# Fitting a minibinder to a cis-CaaD-like tautomerase domain

The binder covers an exposed strand edge, neighbouring helical patches and a stretch bearing two tryptophans. This surface belongs to a tautomerase cis-CaaD-like domain-containing protein from Cytophagales. All structures and binding outcomes here are computed, not measured.

Target sequence: MPVYSILSTKKLSALQKERVAKAVTDVHCDNTGAPSFLVTVLFQSGYPLQDKKNIQILGNIRKDGNRTPAMIEQLRQRMVQAVADALGFPLWRVDLDFLGVQSYWVWEIGQVVPPPGQEEGSFRATNTNPSRRVHR

Starting binder, 67 residues: LDPRIERIRIQIGVNLYGPTANVTVYLKPGVDPGEPRAREALRDIYEVVDAAARRSDIQPVRVQFRN

Predicted complex (target, then binder):
């Protein structure tokens, strides 16, 4: 977990998707300590957005455990800035809303997901890609 | 389909390493996600989807409830 849905008015190129996926993942992992393997990005285009927005991000994240409102607001601000930069949009063209989930509502890596701050094993951060070899 | 489940949504996304699967399980009104039978159904869905996803090198699989 998490899942970030990138809703855009126009189709994003493959390069744009790569830049956004990296930006989203780096910000999320830096601010939460999550492993990059568990950060999922979804792309959906053709969405008419309000207030002249080009991008609406919906962040489905765990909001239990050690995650405070202040930490979540900092994550939101940094995420909006990073995606705007990755796509070359002015900041006001990008928005983000978080949708919270309880950790025990989620299965991942063969088990119920631990609350934030109680992660062990495969749920702890790494700087490498363990995923493709973990399921041998 | 399990009688506690209203519908299931499967989405293919990406992480930095390749394709991933996000499965959202919508429970019928009044069903408690913590109840043992709902949790067994969630685990069963996870195992089926994970097995199928491994055949296509889609990982990780994530299954979550939503009301």
């Amino acid at each position: 977990m998490p899942v970030y849905s990138i809703l855009s008015t126009k189709k994003l190129s493959a390069l744009q998707k790569e830049r956004v996926a990296k930006a989203v993942t780096d910000v999320h992992c830096d601010n939460t300590g999550a492993p990059s393997f568990l950060v999922t990005v979804l792309f959906q285009s053709g969405y008419p957005l309000q207030d002249k927005k080009n991008i609406q991000i919906l962040g489905n994240i765990r909001k239990d455990g050690n995650r405070t409102p202040a930490m979540i607001e900092q994550l939101r601000q940094r995420m909006v800035q990073a995606v705007a930069d990755a796509l070359g949009f002015p900041l006001w063209r990008v928005d983000l809303d978080f949708l919270g989930v309880q950790s025990y509502w989620v299965w991942e890596i063969g088990q119920v997901v631990p609350p934030p701050g109680q992660e062990e094993g495969s749920f702890r951060a790494t700087n490498t890609n363990p995923s493709r070899r973990v399921h041998r | 389909l399990d009688p506690r489940i209203e519908r299931i949504r499967i989405q293919i996304g990406v992480n930095l390493y390749g394709p991933t699967a996000n499965v959202t399980v919508y429970l019928k009104p009044g069903v408690d996600p913590g109840e043992p039978r709902a949790r067994e159904a969630l685990r069963d869905i996870y195992e089926v989807v994970d097995a199928a996803a491994r055949r296509s090198d889609i990982q990780p699989v994530r299954v979550q409830f939503r009301n």

Each mutant is built on and compared with the reference, the best design so far. Residues are the binder's unless marked as the target's.

## Mutant 1

How would binding shift with L16→A + N22→D + P33→L + R54→M?

Result: It is predicted to weaken greatly. In the reference, loop residues L16 and P33 rest on target A21, K22 and T25 and on target W105, respectively. Alanine may leave the first patch uncovered, but the mutant has no reliable pose to confirm this.

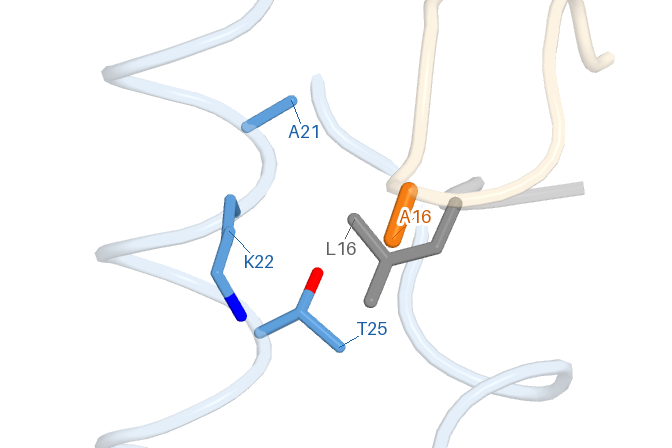
L16→A, old side chain gray and new orange, with target A21, K22 and T25 in blue. These views use one predicted model apiece and draw its polar contacts as dashes; the discussion ignores those that don't recur across predictions.

## Mutant 2

Is D57→E + P60→F likely to harm binding?

Result: Yes, it is predicted to be harmful. Loop position 57 loses its salt bridge to target R132 despite keeping its charge. On strand 3, phenylalanine meets only proline's partners, target F37 and L38, while Y17 stops packing against target S36.

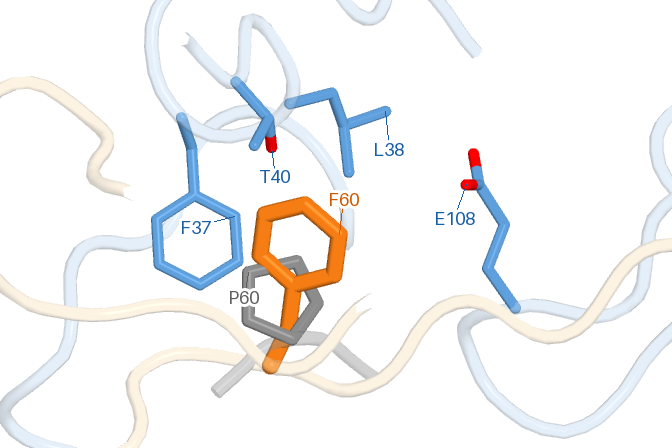
P60→F with target F37, L38, T40 and E108.

## Mutant 3

Does R9→I + R39→K + D57→H + F65→M weaken or strengthen binding?

Result: It sharply weakens predicted binding. The binder shifts, losing R39's hydrogen bond to the target Y104 backbone and D57's salt bridge. On strand 3, M65 still touches target W105 but lacks F65's backbone pairing with it.

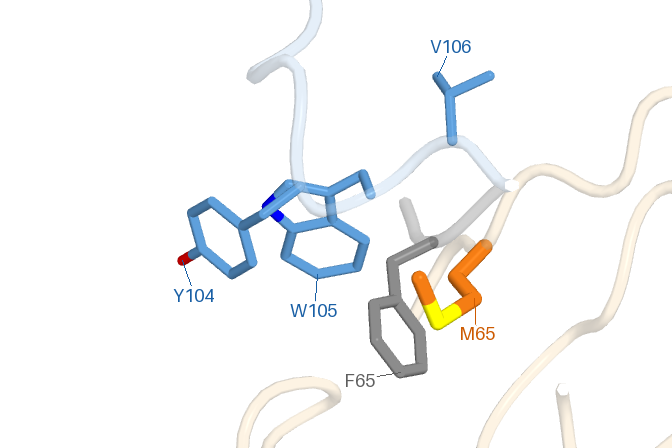
F65→M with target Y104, W105 and V106.

## Mutant 4

Were the binder to carry G18→D + R62→Q + F65→R + R66→K, how would it fare?

Result: Likely far worse than the reference. No dependable pose emerges. Among several possible causes, a charged arginine may poorly replace the F65 ring lying against target W105.

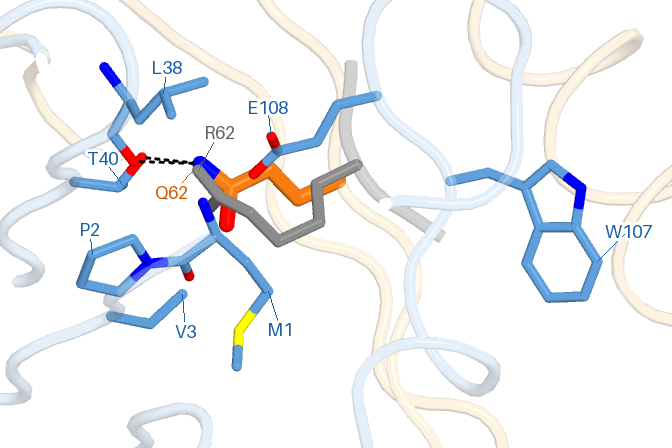
R62→Q with target M1, V3 and E108.

## Mutant 5

Does L16→F + P19→E + Q59→R + R62→H compromise binding?

Result: Yes, severely, by prediction. The mutations alter L16's helix contact, Q59's contact with target F37 and R62's seat near the target's N-terminus. The binder's placement becomes uncertain, so none can be singled out.

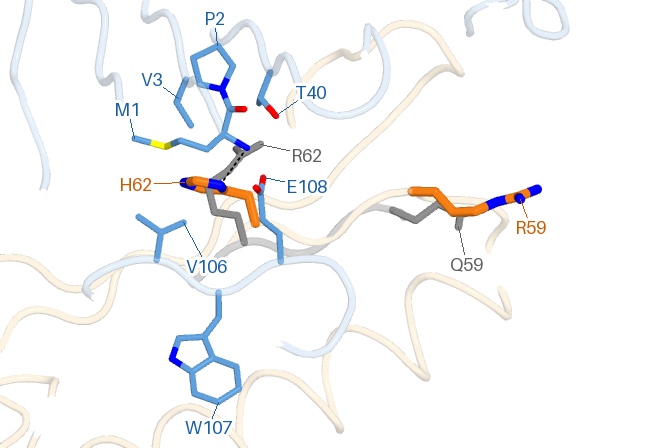
R62→H + Q59→R with target M1, V3, V106 and E108.

## Mutant 6

How would binding shift if the binder took on R39→Q + R62→T?

Result: It is predicted to strengthen, and this becomes the reference. On the helix, Q39 keeps the hydrogen bond to the target Y104 backbone. On strand 3, T62 gives up arginine's reach to target M1, V3 and V106 but hydrogen-bonds to target E108. Threonine's preference for strands may help, though neither mutation is tested alone.

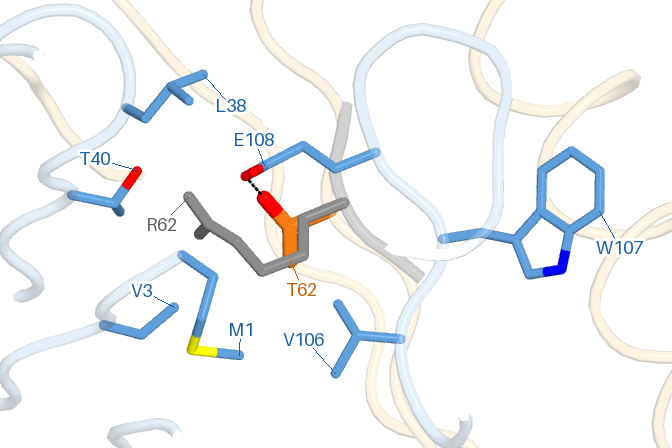
R62→T with target M1, V3, V106 and E108.

## Mutant 7

Is Q11→E + T62→R likely to be harmful?

Result: Yes, likely very harmful. On strand 1, E11 adds a hydrogen bond to target Q44, while R62 regains broad packing and forms a salt bridge with target E108. T20 loses its hydrogen bond to target T40, but the contacts hardly explain so large a decline.

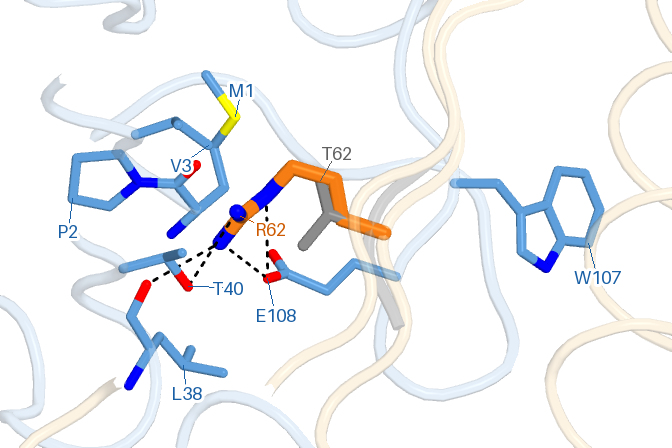
T62→R with target M1, L38, T40 and E108.

## Mutant 8

Does Y46→W + V63→P weaken or strengthen binding?

Result: Modelled binding weakens greatly. No trustworthy pose remains. V63 pairs its backbone with target W107, and proline, lacking an amide hydrogen, probably disrupts that strand. Tryptophan may also crowd the helix site beside target G110.

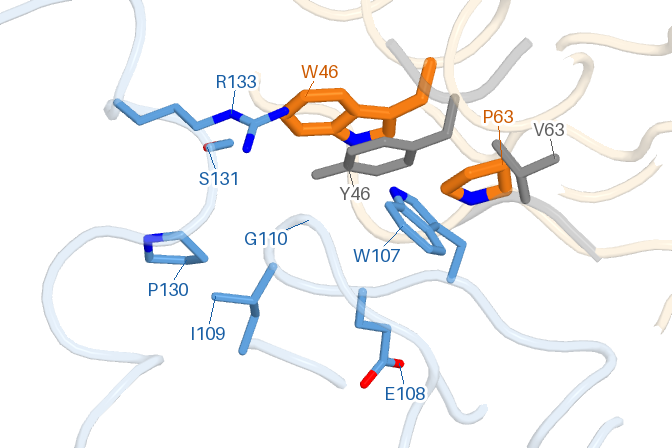
Y46→W + V63→P with target W107, E108, I109 and G110.

## Mutant 9

How would a binder carrying P33→L + G34→Y + T62→L + Q64→R fare?

Result: Likely much worse than the reference. It cannot be placed reliably. Leucine cannot reproduce T62's hydrogen bond to target E108, and Q64's bond to target N60 and P33's contact with target W105 may suffer too.

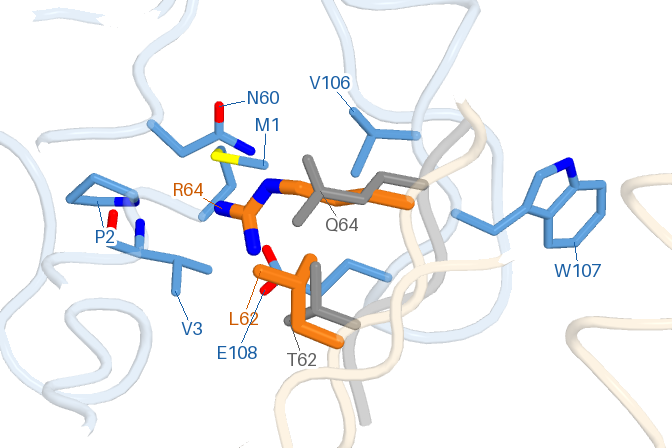
Q64→R + T62→L laid onto the reference pose, with target N60, V106 and E108.

## Mutant 10

Does G13→S + R43→I compromise binding?

Result: Yes, a large loss is predicted. The pose is unresolved. G13 lies close to target T40, V41 and L42, where even serine might obstruct strand pairing, and the helix loses the arginine that leans on target W107.

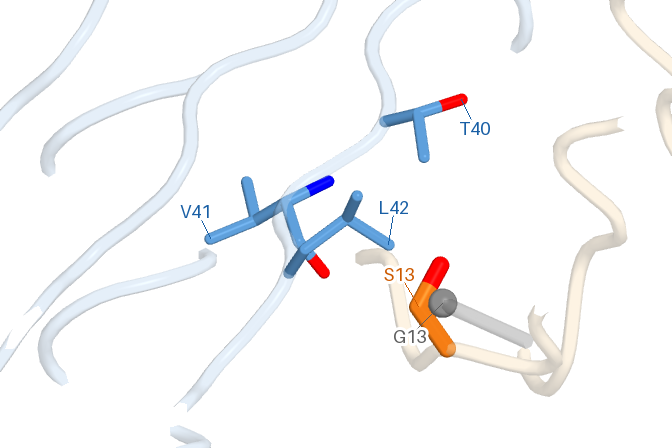
G13→S with target T40, V41 and L42.

## Mutant 11

How would binding respond to P60→L + N67→L?

Result: It is expected to strengthen, and both mutations carry forward. L60 keeps proline's contacts with target F37 and L38 and also reaches target E108. At the C-terminus, L67 settles against target W105, which asparagine only grazes. Added nonpolar packing at either site may explain the gain.

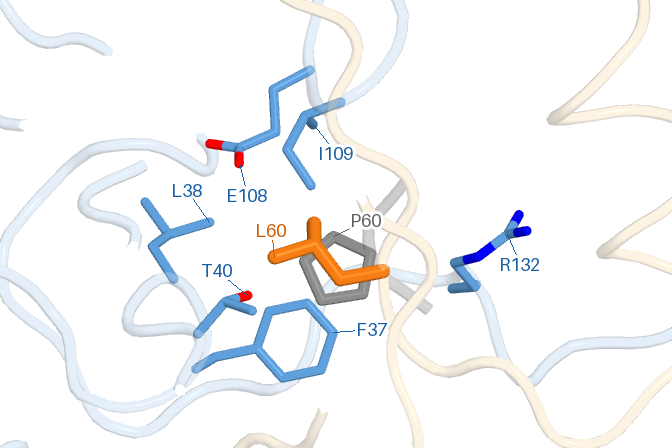
P60→L with target F37, L38 and E108.

## Mutant 12

Is Q11→E + A41→I + E47→R + Q64→M likely to harm binding?

Result: No, it is predicted to help, and becomes the reference. M64 lies against target N60 and V106, while R66 takes over hydrogen bonding to target N60. E11 stays on target L42, and the helix mutations make little or no contact. Credit cannot be divided, but E11's presence here suggests that T62→R is the problem in mutant 7.

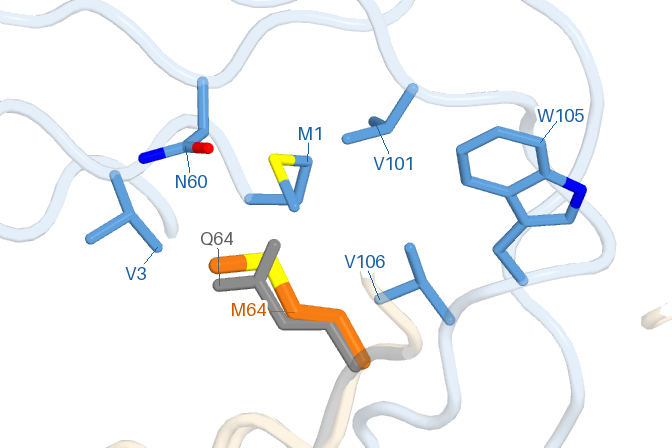
Q64→M with target N60, W105 and V106.

## Mutant 13

Does N15→L + Y46→R weaken or strengthen binding?

Result: It greatly weakens computed binding. No convincing pose survives. In the reference, N15 hydrogen-bonds to the target backbone at F37, and Y46 does so at target I109 and G110. Leucine's side chain cannot hydrogen-bond, and arginine probably cannot mimic tyrosine's fit.

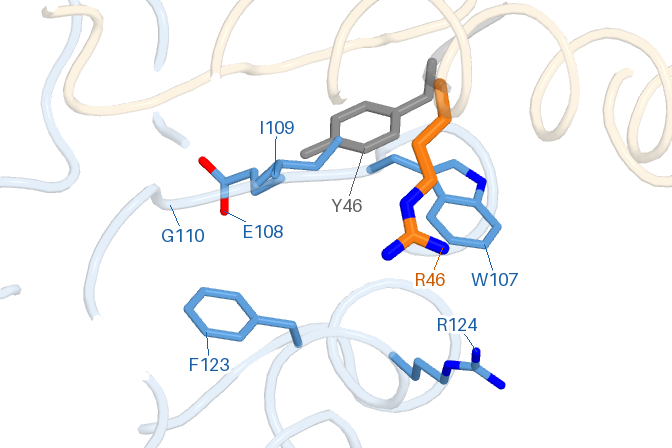
Y46→R with target W107, E108, I109 and G110.

## Mutant 14

Were the binder to carry R9→A + R47→N, how would it fare?

Result: Likely on par with the reference, which stays. R9 and R47 only brush target Q44 and W107, respectively, so losing those contacts apparently costs little.

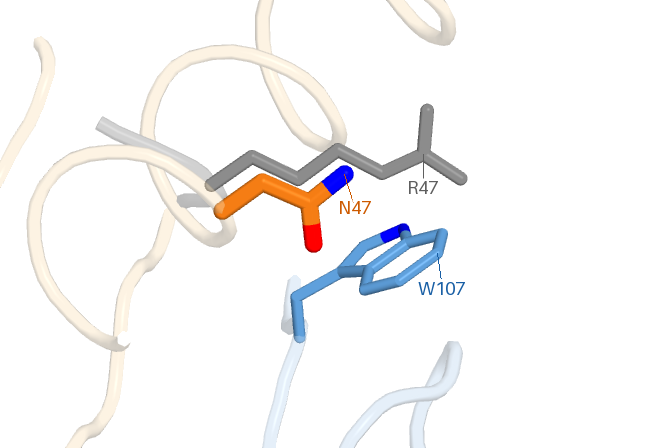
R47→N with target W107.

## Mutant 15

Does Y46→F + Q59→E + V63→E + L67→V compromise binding?

Result: Yes, predicted binding falls steeply. Lacking a hydroxyl, F46 loses the bonds to target I109 and G110, while V67 leaves target W105 and the binder shifts. E63 preserves its backbone pairing and E59 gains hydrogen bonds to target S131 and R132, apparently without compensating.

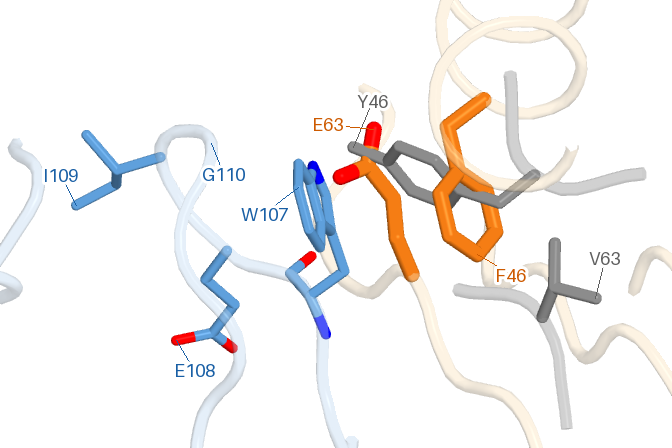
Y46→F + V63→E with target W107, E108, I109 and G110.

## Mutant 16

How would binding shift with E11→D + L42→F?

Result: It is predicted to weaken. D11 still meets target L42. On the binder's helix, F42 keeps target W105 and W107 but loses target V106, so a rigid ring may fit less well than leucine.

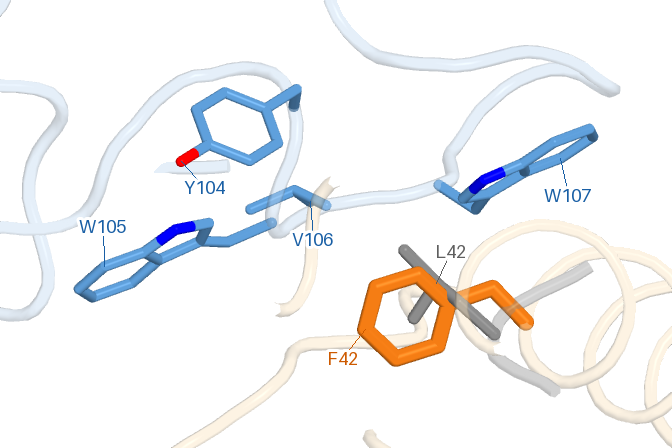
L42→F with target W105, V106 and W107.

## Mutant 17

Is Y17→M + R43→V likely to be harmful?

Result: Yes, likely very harmful. V43 still touches target W107, but M17 loses tyrosine's hydrogen bond to target S36 and most contact with target F37. Neighbouring L16 leaves target A21 and K22, suggesting that tyrosine holds this loop in place.

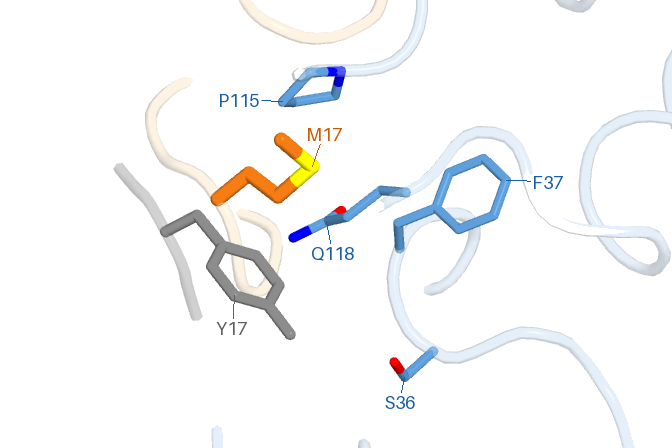
Y17→M with target S36 and F37.

## What this target wants

The best design is mutant 12, predicted to bind far better than the start. It carries Q11→E + R39→Q + A41→I + E47→R + P60→L + R62→T + Q64→M + N67→L.

Final sequence: LDPRIERIRIEIGVNLYGPTANVTVYLKPGVDPGEPRAQEILRDIYRVVDAAARRSDIQLVTVMFRL

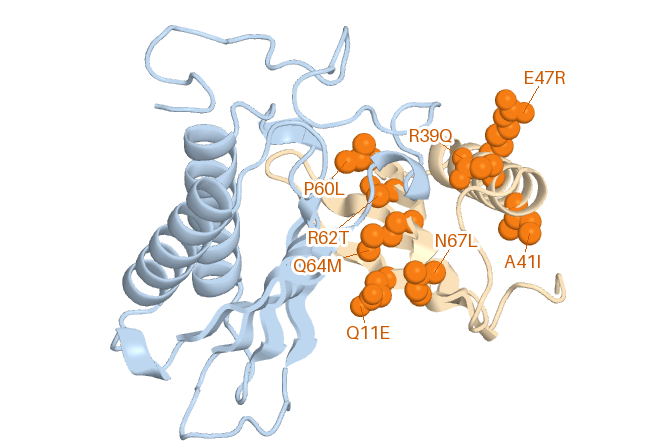
The final complex, target pale blue and binder pale orange, with mutated side chains as orange spheres.

The predictions favor backbone pairing on two fronts: V14 with target V41, and V63 and F65 with target W107 and W105. Around those tryptophans they favor nonpolar packing from P33, L42, F65 and L67, with methionine nearby at 64. Leucine suits position 60, against target F37 and L38, and position 16, against the target helix.

Tyrosines at 17 and 46 supply both ring packing and hydrogen bonds. Neutral polar side chains serve at N15, Q39 and T62, the last facing target E108.

Because mutations always come in groups, these preferences are inferences. The predictions argue against proline at 63, charge at 65, added bulk at 13 or 42, replacing either tyrosine, and restoring arginine at 62, however rich its contacts look.